# A nanobody against a PqqD family chaperone

The target is a PqqD family peptide modification chaperone from an Actinomycetes bacterium: MNTWKADDIPAASRQAAVAGEYGRYALLNLGDLAAPPLILRDTAGQLWELIDGRRTVSELVGVVADLFGVEAEDVEGRVVEFLGELEALGLVSAA

The starting binder is a nanobody: EVQLVESGGGLVQAGGSLRLSCVASGIIGDSKTMAWYRQPPGNERDWVATIGKVIESEADSVKGRFTVSRDNAKNTLYLQMNSLEPEDTATYYCWDHDYRIWGQGTLVTVSS

This is the structural model for those sequences.
Amino acid sequence: MNTWKADDIPAASRQAAVAGEYGRYALLNLGDLAAPPLILRDTAGQLWELIDGRRTVSELVGVVADLFGVEAEDVEGRVVEFLGELEALGLVSAA
Amino acid sequence: EVQLVESGGGLVQAGGSLRLSCVASGIIGDSKTMAWYRQPPGNERDWVATIGKVIESEADSVKGRFTVSRDNAKNTLYLQMNSLEPEDTATYYCWDHDYRIWGQGTLVTVSS
């Protein structure tokens, strides 16, 4: 389990295949072809769009806070947990 | 050995409700991301709903009628199905993304 730090830059894993658009995504770990894809919709789909391999965790939290009209402190934990969930499935890694 | 066992399926009239359960056994660490799928007779297995610590979503066809939830103390995933329609007839499967296992399925038949 990797603990995500503010200066880390999350990105789609090299083994991740992504299909979809505009908040509706299917993510497949190519290292695990027996598994069905992870389906992201709504808020989770929006969060996925922001993981572009160019934003630090700190920047990502800031963009998410702006998106929901809240303070960064209010969403930081959830952003880090989301990254942790995807990392555990082999779909995200540090760039 | 980790196993998923679904229950709660059966025959129900259109407009009715059912609650499906998926009990996970043999789990030592946390199982974080789980899903419900369904396979209508003669068709492919379709995604129904996903639940994680942050992730929660339902397919458009069931949104507003089905609710996914979990009881971590019992290692149990639930699917509350309301306003059932004949098109909801399928075998419902539980999937654990972290342990990469399927349950055996539970049959739901919705009569008109």

The site includes a target strand (Leu38 to Leu40), the loops on either side, and helical surfaces around Ala44 and from Arg78 to Leu89. Residues are numbered sequentially along each chain, not by an antibody scheme. Every structure and binding effect here is computed rather than measured.

All mutations are in the binder. Each mutant is made from and compared with the template, the best design so far, which is initially the starting nanobody.

## CDR2 and the edge of CDR3

Problem: Ile55 in CDR2 nestles against target Leu40, Ala44 and Phe82. With leucine in place of Ile55, does the binder hold onto the target as well as before?

Solution: No, it is predicted to hold on less well. Leucine keeps target Phe82 but trades Leu40 and Ala44 for Leu38 and Glu85. Its different branching may fit less snugly in this template.

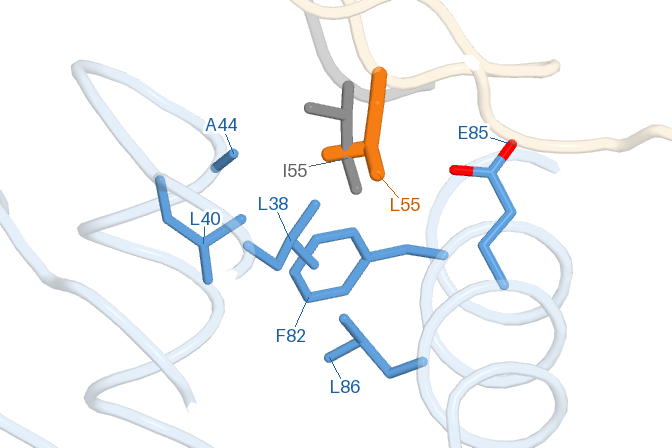
Leucine in place of Ile55 near target Leu38, Leu40, Ala44 and Phe82, with the old side chain gray, the new one orange and the target blue. The close-ups each come from a single predicted structure, whose polar contacts are dashed; the discussion ignores those that don't recur across predictions.

Problem: Asp98 in CDR3 grazes target Ala88 and Leu89. Does glutamate in place of Asp98, together with leucine in place of Ile55, improve recognition?

Solution: No, predicted recognition worsens sharply, and no reliable pose emerges. Leucine alone cost less, so the longer acid probably adds harm, at least in this pairing.

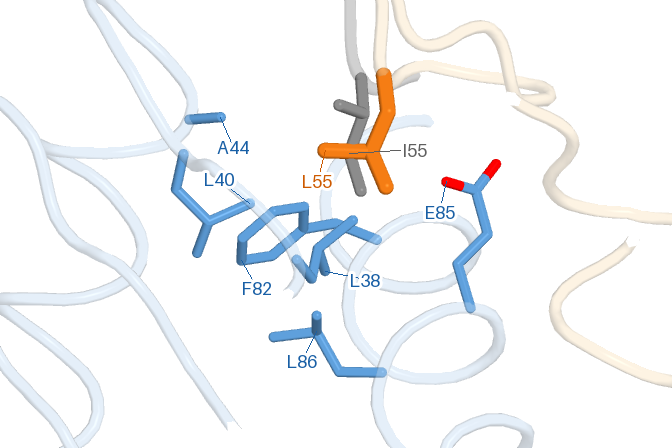
Leucine in place of Ile55, with target Leu38, Leu40, Ala44 and Phe82.

Problem: Assess whether arginine in place of Asp98, at that same lightly touching edge, damages binding.

Solution: It does; predicted binding suffers. Arginine only brushes target Leu89 and finds no charged partner. The contacts say little about the cause.

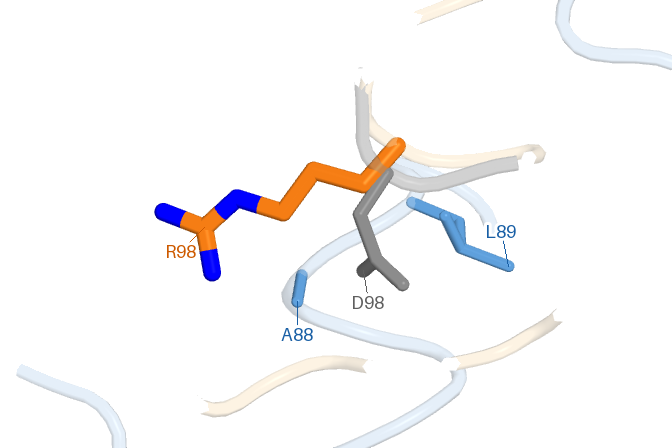
Arginine in place of Asp98, with target Ala88 and Leu89.

## CDR2 between strand and helix

Problem: Glu58 in CDR2 has no lasting contact with the target. With tyrosine in place of Glu58, is the hold as good as before?

Solution: Yes, and it is predicted to be even better, so this mutant becomes the template. The backbone of Tyr58 hydrogen-bonds to target Asp42. Binder Thr50 and Ser57 gain hydrogen bonds to the target backbone at Ile39 and Arg41, respectively, and Ser57 also meets Leu40. Removing an acid near target Asp42 may let CDR2 settle along the strand.

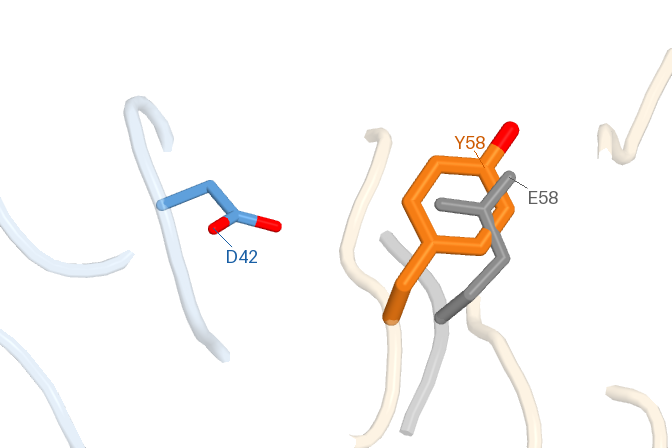
Tyrosine in place of Glu58, with target Asp42.

Problem: Gly52 in CDR2 lies just within reach of target Glu85. Does lysine in place of Gly52 improve recognition?

Solution: No, predicted recognition is far worse, with no dependable pose. Although the charges are complementary, lysine may be too long and polar for the space beside target Phe82.

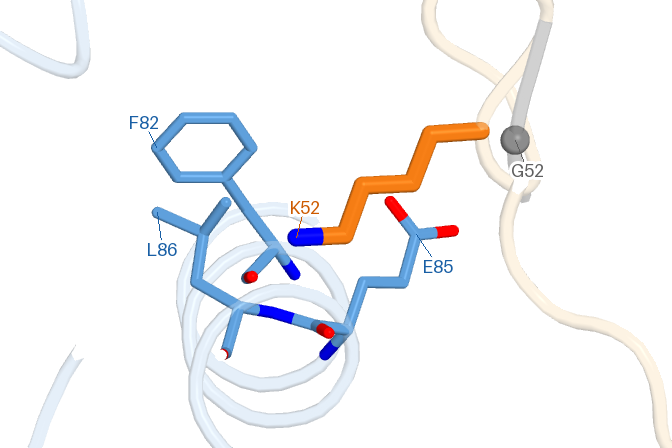
Lysine in place of Gly52, with target Phe82, Glu85 and Leu86.

Problem: Ser57 touches target Leu40 and Arg41 and bonds to the latter's backbone, while Trp95 in CDR3 covers target Ala35 and Pro36. Assess whether arginine in place of Ser57, with alanine in place of Trp95, damages binding.

Solution: It does; predicted binding suffers badly, and the model cannot place the binder with confidence. Crowding near target Arg41 or losing the aromatic cover on Pro36 could each be responsible.

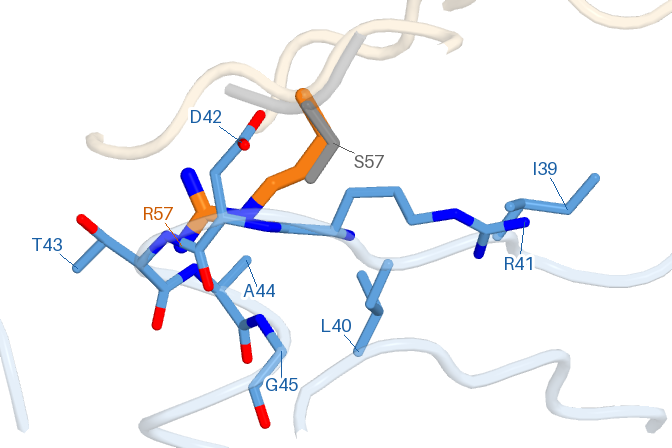
Arginine in place of Ser57, with target Leu40, Arg41 and Asp42.

## Along the helix bearing Glu85

Problem: His97 in CDR3 rests on target Leu38 and Leu89. With glycine in place of His97, does the binder hold on as well as before?

Solution: No, its predicted hold is much weaker and its pose uncertain. Glycine removes the ring that spans the two leucines and may also loosen the loop.

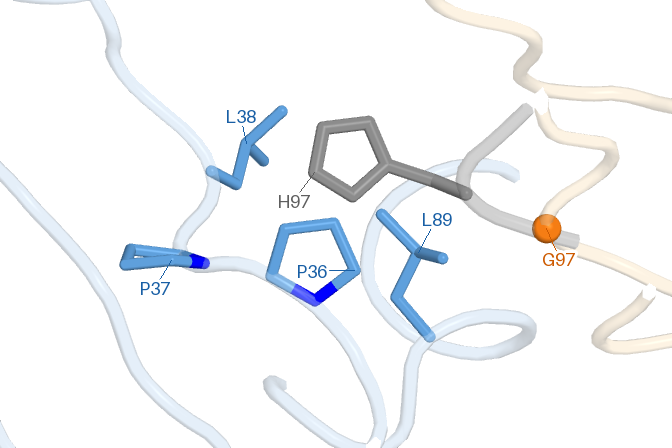
Glycine in place of His97, with target Leu38 and Leu89.

Problem: Val54 in CDR2 contacts target Arg78, Glu81 and Phe82, and its backbone bonds to Glu85. Asp98 skims target Leu89. Do lysine in place of Val54 and phenylalanine in place of Asp98 improve recognition?

Solution: No, predicted recognition falls steeply, leaving no trustworthy pose. Lysine could crowd the helix or repel target Arg78, but the phenylalanine's share is unknown.

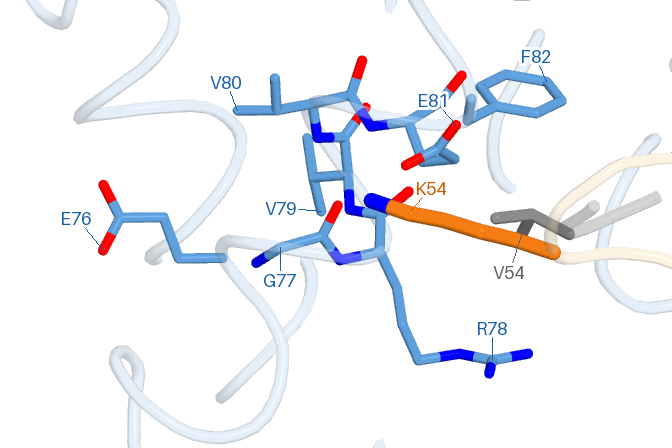
Lysine in place of Val54, with target Arg78, Glu81 and Phe82.

Problem: Lys53 in CDR2 forms a salt bridge with target Glu81 and a backbone hydrogen bond to Glu85. Assess whether alanine in place of Lys53 damages binding.

Solution: It doesn't; predicted binding is about the same, and the template stays. Alanine touches both glutamates and keeps the backbone bond. The salt bridge seems dispensable, as solvent-exposed ones often are.

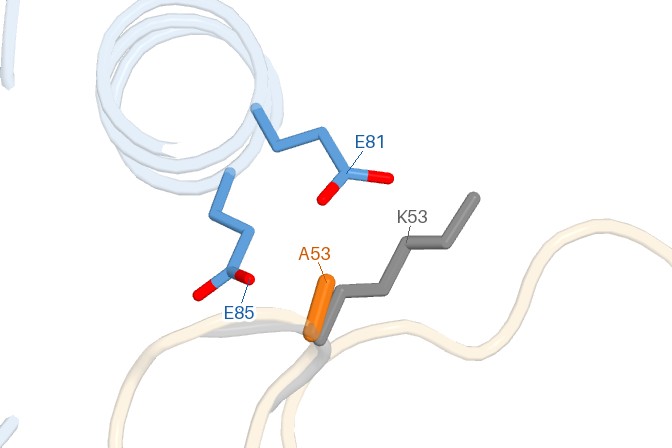
Alanine in place of Lys53, with target Glu81 and Glu85.

Problem: Gly52 still makes only a glancing contact with target Glu85. With valine in place of Gly52, does the binder hold on as well?

Solution: Yes, and the predicted hold is better, making this the new template. Valine sits against target Phe82 and Glu85, apparently filling a gap that suits a compact hydrophobic group better than lysine. Binder Thr33 gains a hydrogen bond to target Glu85, and Ile55 reaches Thr43. In exchange, Lys53 loses its backbone bond, Val54 leaves target Glu81 and Phe82, and Asp98 comes near the like-charged Glu85.

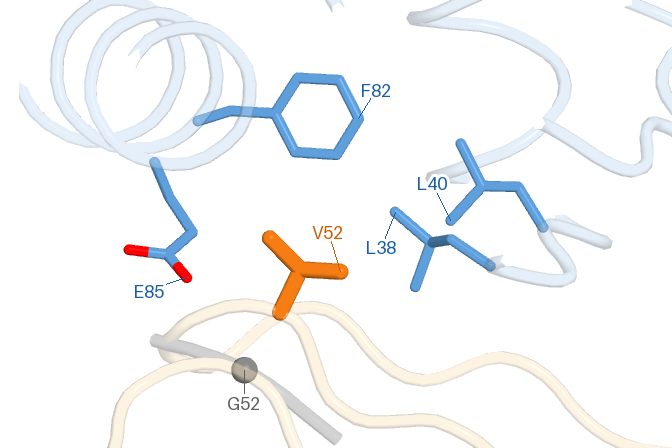
Valine in place of Gly52, with target Leu38, Leu40, Phe82 and Glu85.

## The strand and its charged loops

Problem: Arg100 in CDR3 lies against target Asp32 in a salt bridge. Does lysine in place of Arg100 improve recognition?

Solution: No, predicted recognition is much poorer, with no convincing pose. Charge alone appears insufficient. Arginine's reach and its flat group, which can donate paired hydrogen bonds, may be what matters.

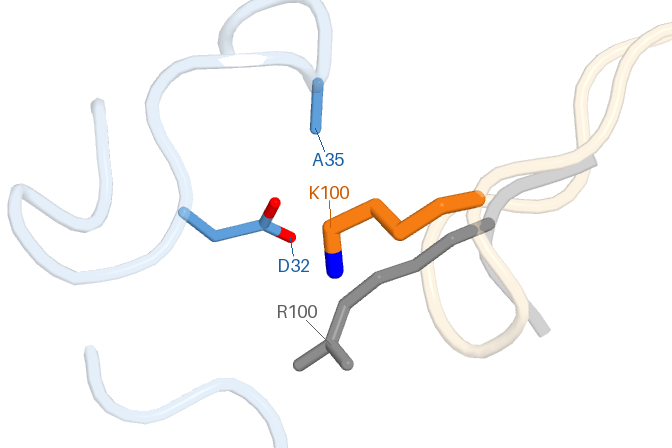
Lysine in place of Arg100, with target Asp32 and Ala35.

Problem: Glu56 in CDR2 makes only faint contact with target Arg41 and Asp42. Assess whether serine in place of Glu56 damages binding.

Solution: It does; predicted binding suffers. Serine keeps the same faint contacts, so they do not explain the loss.

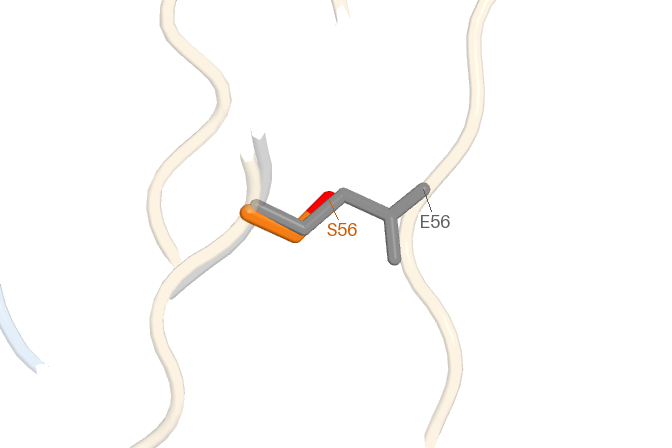
Serine in place of Glu56, with no target residue close enough to be drawn.

Problem: Thr50 in CDR2 hydrogen-bonds to the backbone of target Ile39, and the backbone of Tyr58 bonds to target Asp42. With isoleucine in place of Thr50 and phenylalanine in place of Tyr58, does the hold survive?

Solution: No, it is predicted to weaken greatly, and no clear pose is found. Both mutations remove a hydroxyl. Threonine's is the likelier loss, since Tyr58 bonds through its backbone, but neither was tested alone.

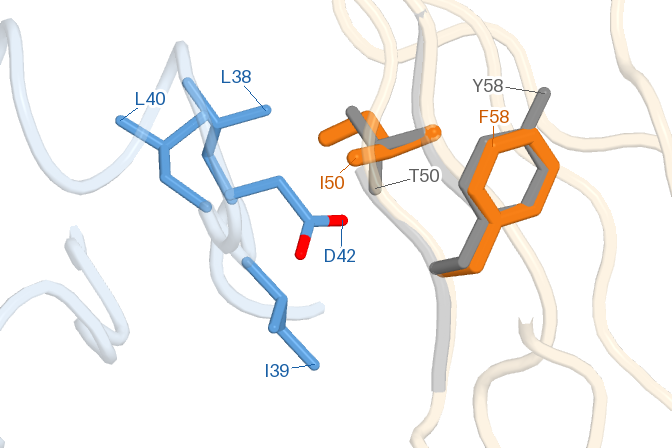
Isoleucine in place of Thr50 and phenylalanine in place of Tyr58, with target Ile39 and Asp42.

## The CDR loops around the helices

Problem: Lys53 now leans on target Glu81, and Val54 on target Arg78. Do alanine in place of Lys53 and glycine in place of Val54 improve recognition?

Solution: Yes, predicted recognition improves, and both mutations enter the template. Ala53 keeps target Glu81, while Gly54 hardly meets Arg78. Binder Lys32 in CDR1 gains a salt bridge with target Glu81, and Val52 reaches Leu38. A trimmer loop may seat better. Alanine alone was neutral, but on an earlier template, so glycine cannot take sole credit.

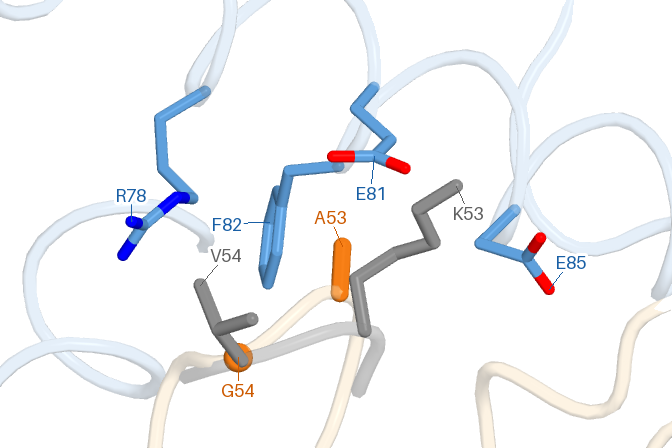
Alanine in place of Lys53 and glycine in place of Val54, with target Arg78, Glu81 and Phe82.

Problem: Ile55 now lies among target Thr43, Ala44, Arg78 and Phe82. Assess whether glycine in place of Ile55 damages binding.

Solution: It does; predicted binding drops severely, and the pose becomes unreliable. Glycine presumably leaves this largely hydrophobic pocket empty.

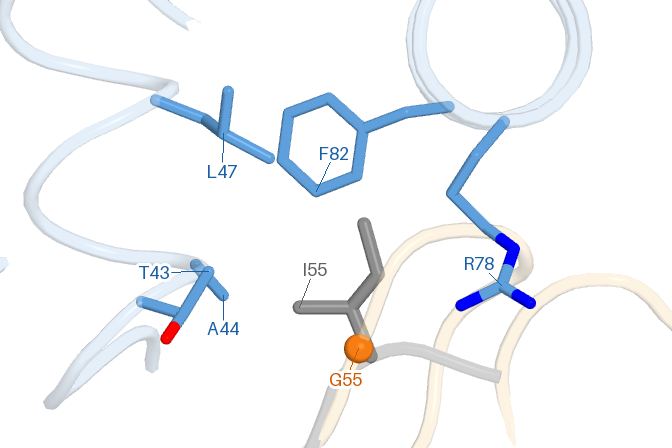
Glycine in place of Ile55, with target Thr43, Ala44, Arg78 and Phe82.

Problem: Ser31 in CDR1 has no consistent target contact. With glycine in place of Ser31, does the binder hold on as well?

Solution: Yes, about as well by prediction, and the template is unchanged. Glycine makes no steady contact either. Binder Lys32 loses target Glu81, while Ala53 gains contact with Phe82 and a backbone bond to Arg78. These shifts may cancel out.

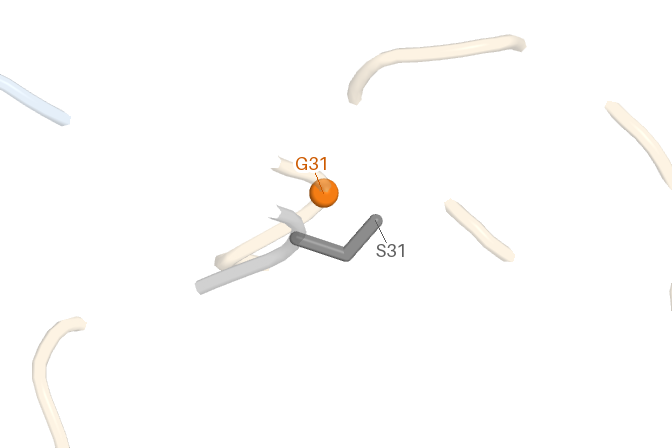
Glycine in place of Ser31, with no target residue close enough to be drawn.

Problem: Ser57 still adjoins target Leu40 and bonds to the Arg41 backbone, and His97 spans target Leu38 and Leu89. Do tyrosine in place of Ser57 and aspartate in place of His97 improve recognition?

Solution: No, predicted recognition is far worse, with no credible pose. Tyrosine may be too bulky, and aspartate puts a charge against leucines. Losing the His97 ring was costly before, but this pair cannot apportion the blame.

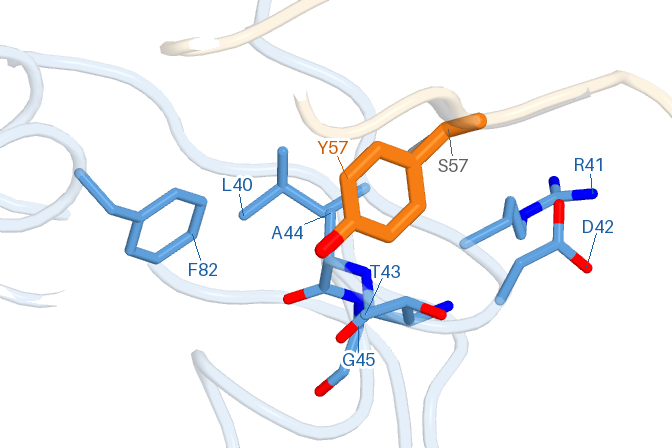
Tyrosine in place of Ser57, with target Leu40, Arg41 and Asp42.

Problem: Assess whether leucine in place of Ile55 damages binding in the present template, where isoleucine contacts target Thr43, Ala44, Arg78 and Phe82.

Solution: It doesn't; predicted binding is essentially stable, and the template keeps isoleucine. Leucine retains all but Thr43. The same mutation hurt the starting design, so the remodelled CDR2 probably accommodates it better.

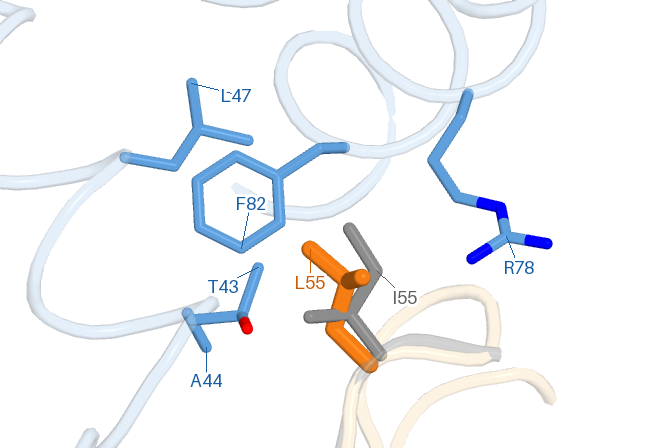
Leucine in place of Ile55, with target Thr43, Ala44, Arg78 and Phe82.

## What the target wants from a binder

The best design carries Val52, Ala53, Gly54 and Tyr58. It is predicted to bind far better than the starting nanobody, with a confidently modelled interface.

Its sequence is: EVQLVESGGGLVQAGGSLRLSCVASGIIGDSKTMAWYRQPPGNERDWVATIVAGIESYADSVKGRFTVSRDNAKNTLYLQMNSLEPEDTATYYCWDHDYRIWGQGTLVTVSS

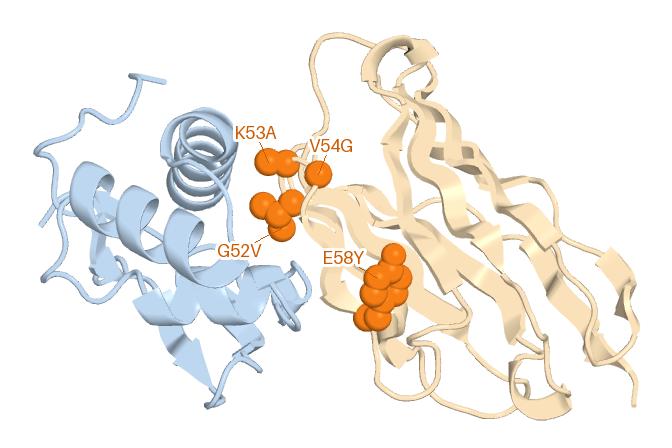
The whole final complex, with the target pale blue, the binder pale orange and the side chains that differ from the start as orange spheres.

The predictions favor hydrophobic filling around target Phe82, with compact valine at binder position 52 and isoleucine at 55, where leucine is tolerated only in the later setting. Small residues at 53 and 54 work well together. Along the target strand and the loop after it, the favored binder has Thr50 and Ser57 bonding to the target backbone, with tyrosine rather than glutamate at 58.

In CDR3, the predictions favor the His97 ring across target Leu38 and Leu89, and arginine at 100 for target Asp32. Binder Tyr37, Trp95 and Trp102 surround target Pro36, though none was mutated alone.

The models argue against lysine at binder position 52 or 100, and against glycine at 55 or 97. They also disfavor serine at 56 and arginine at 98, even though those positions make little contact with the target.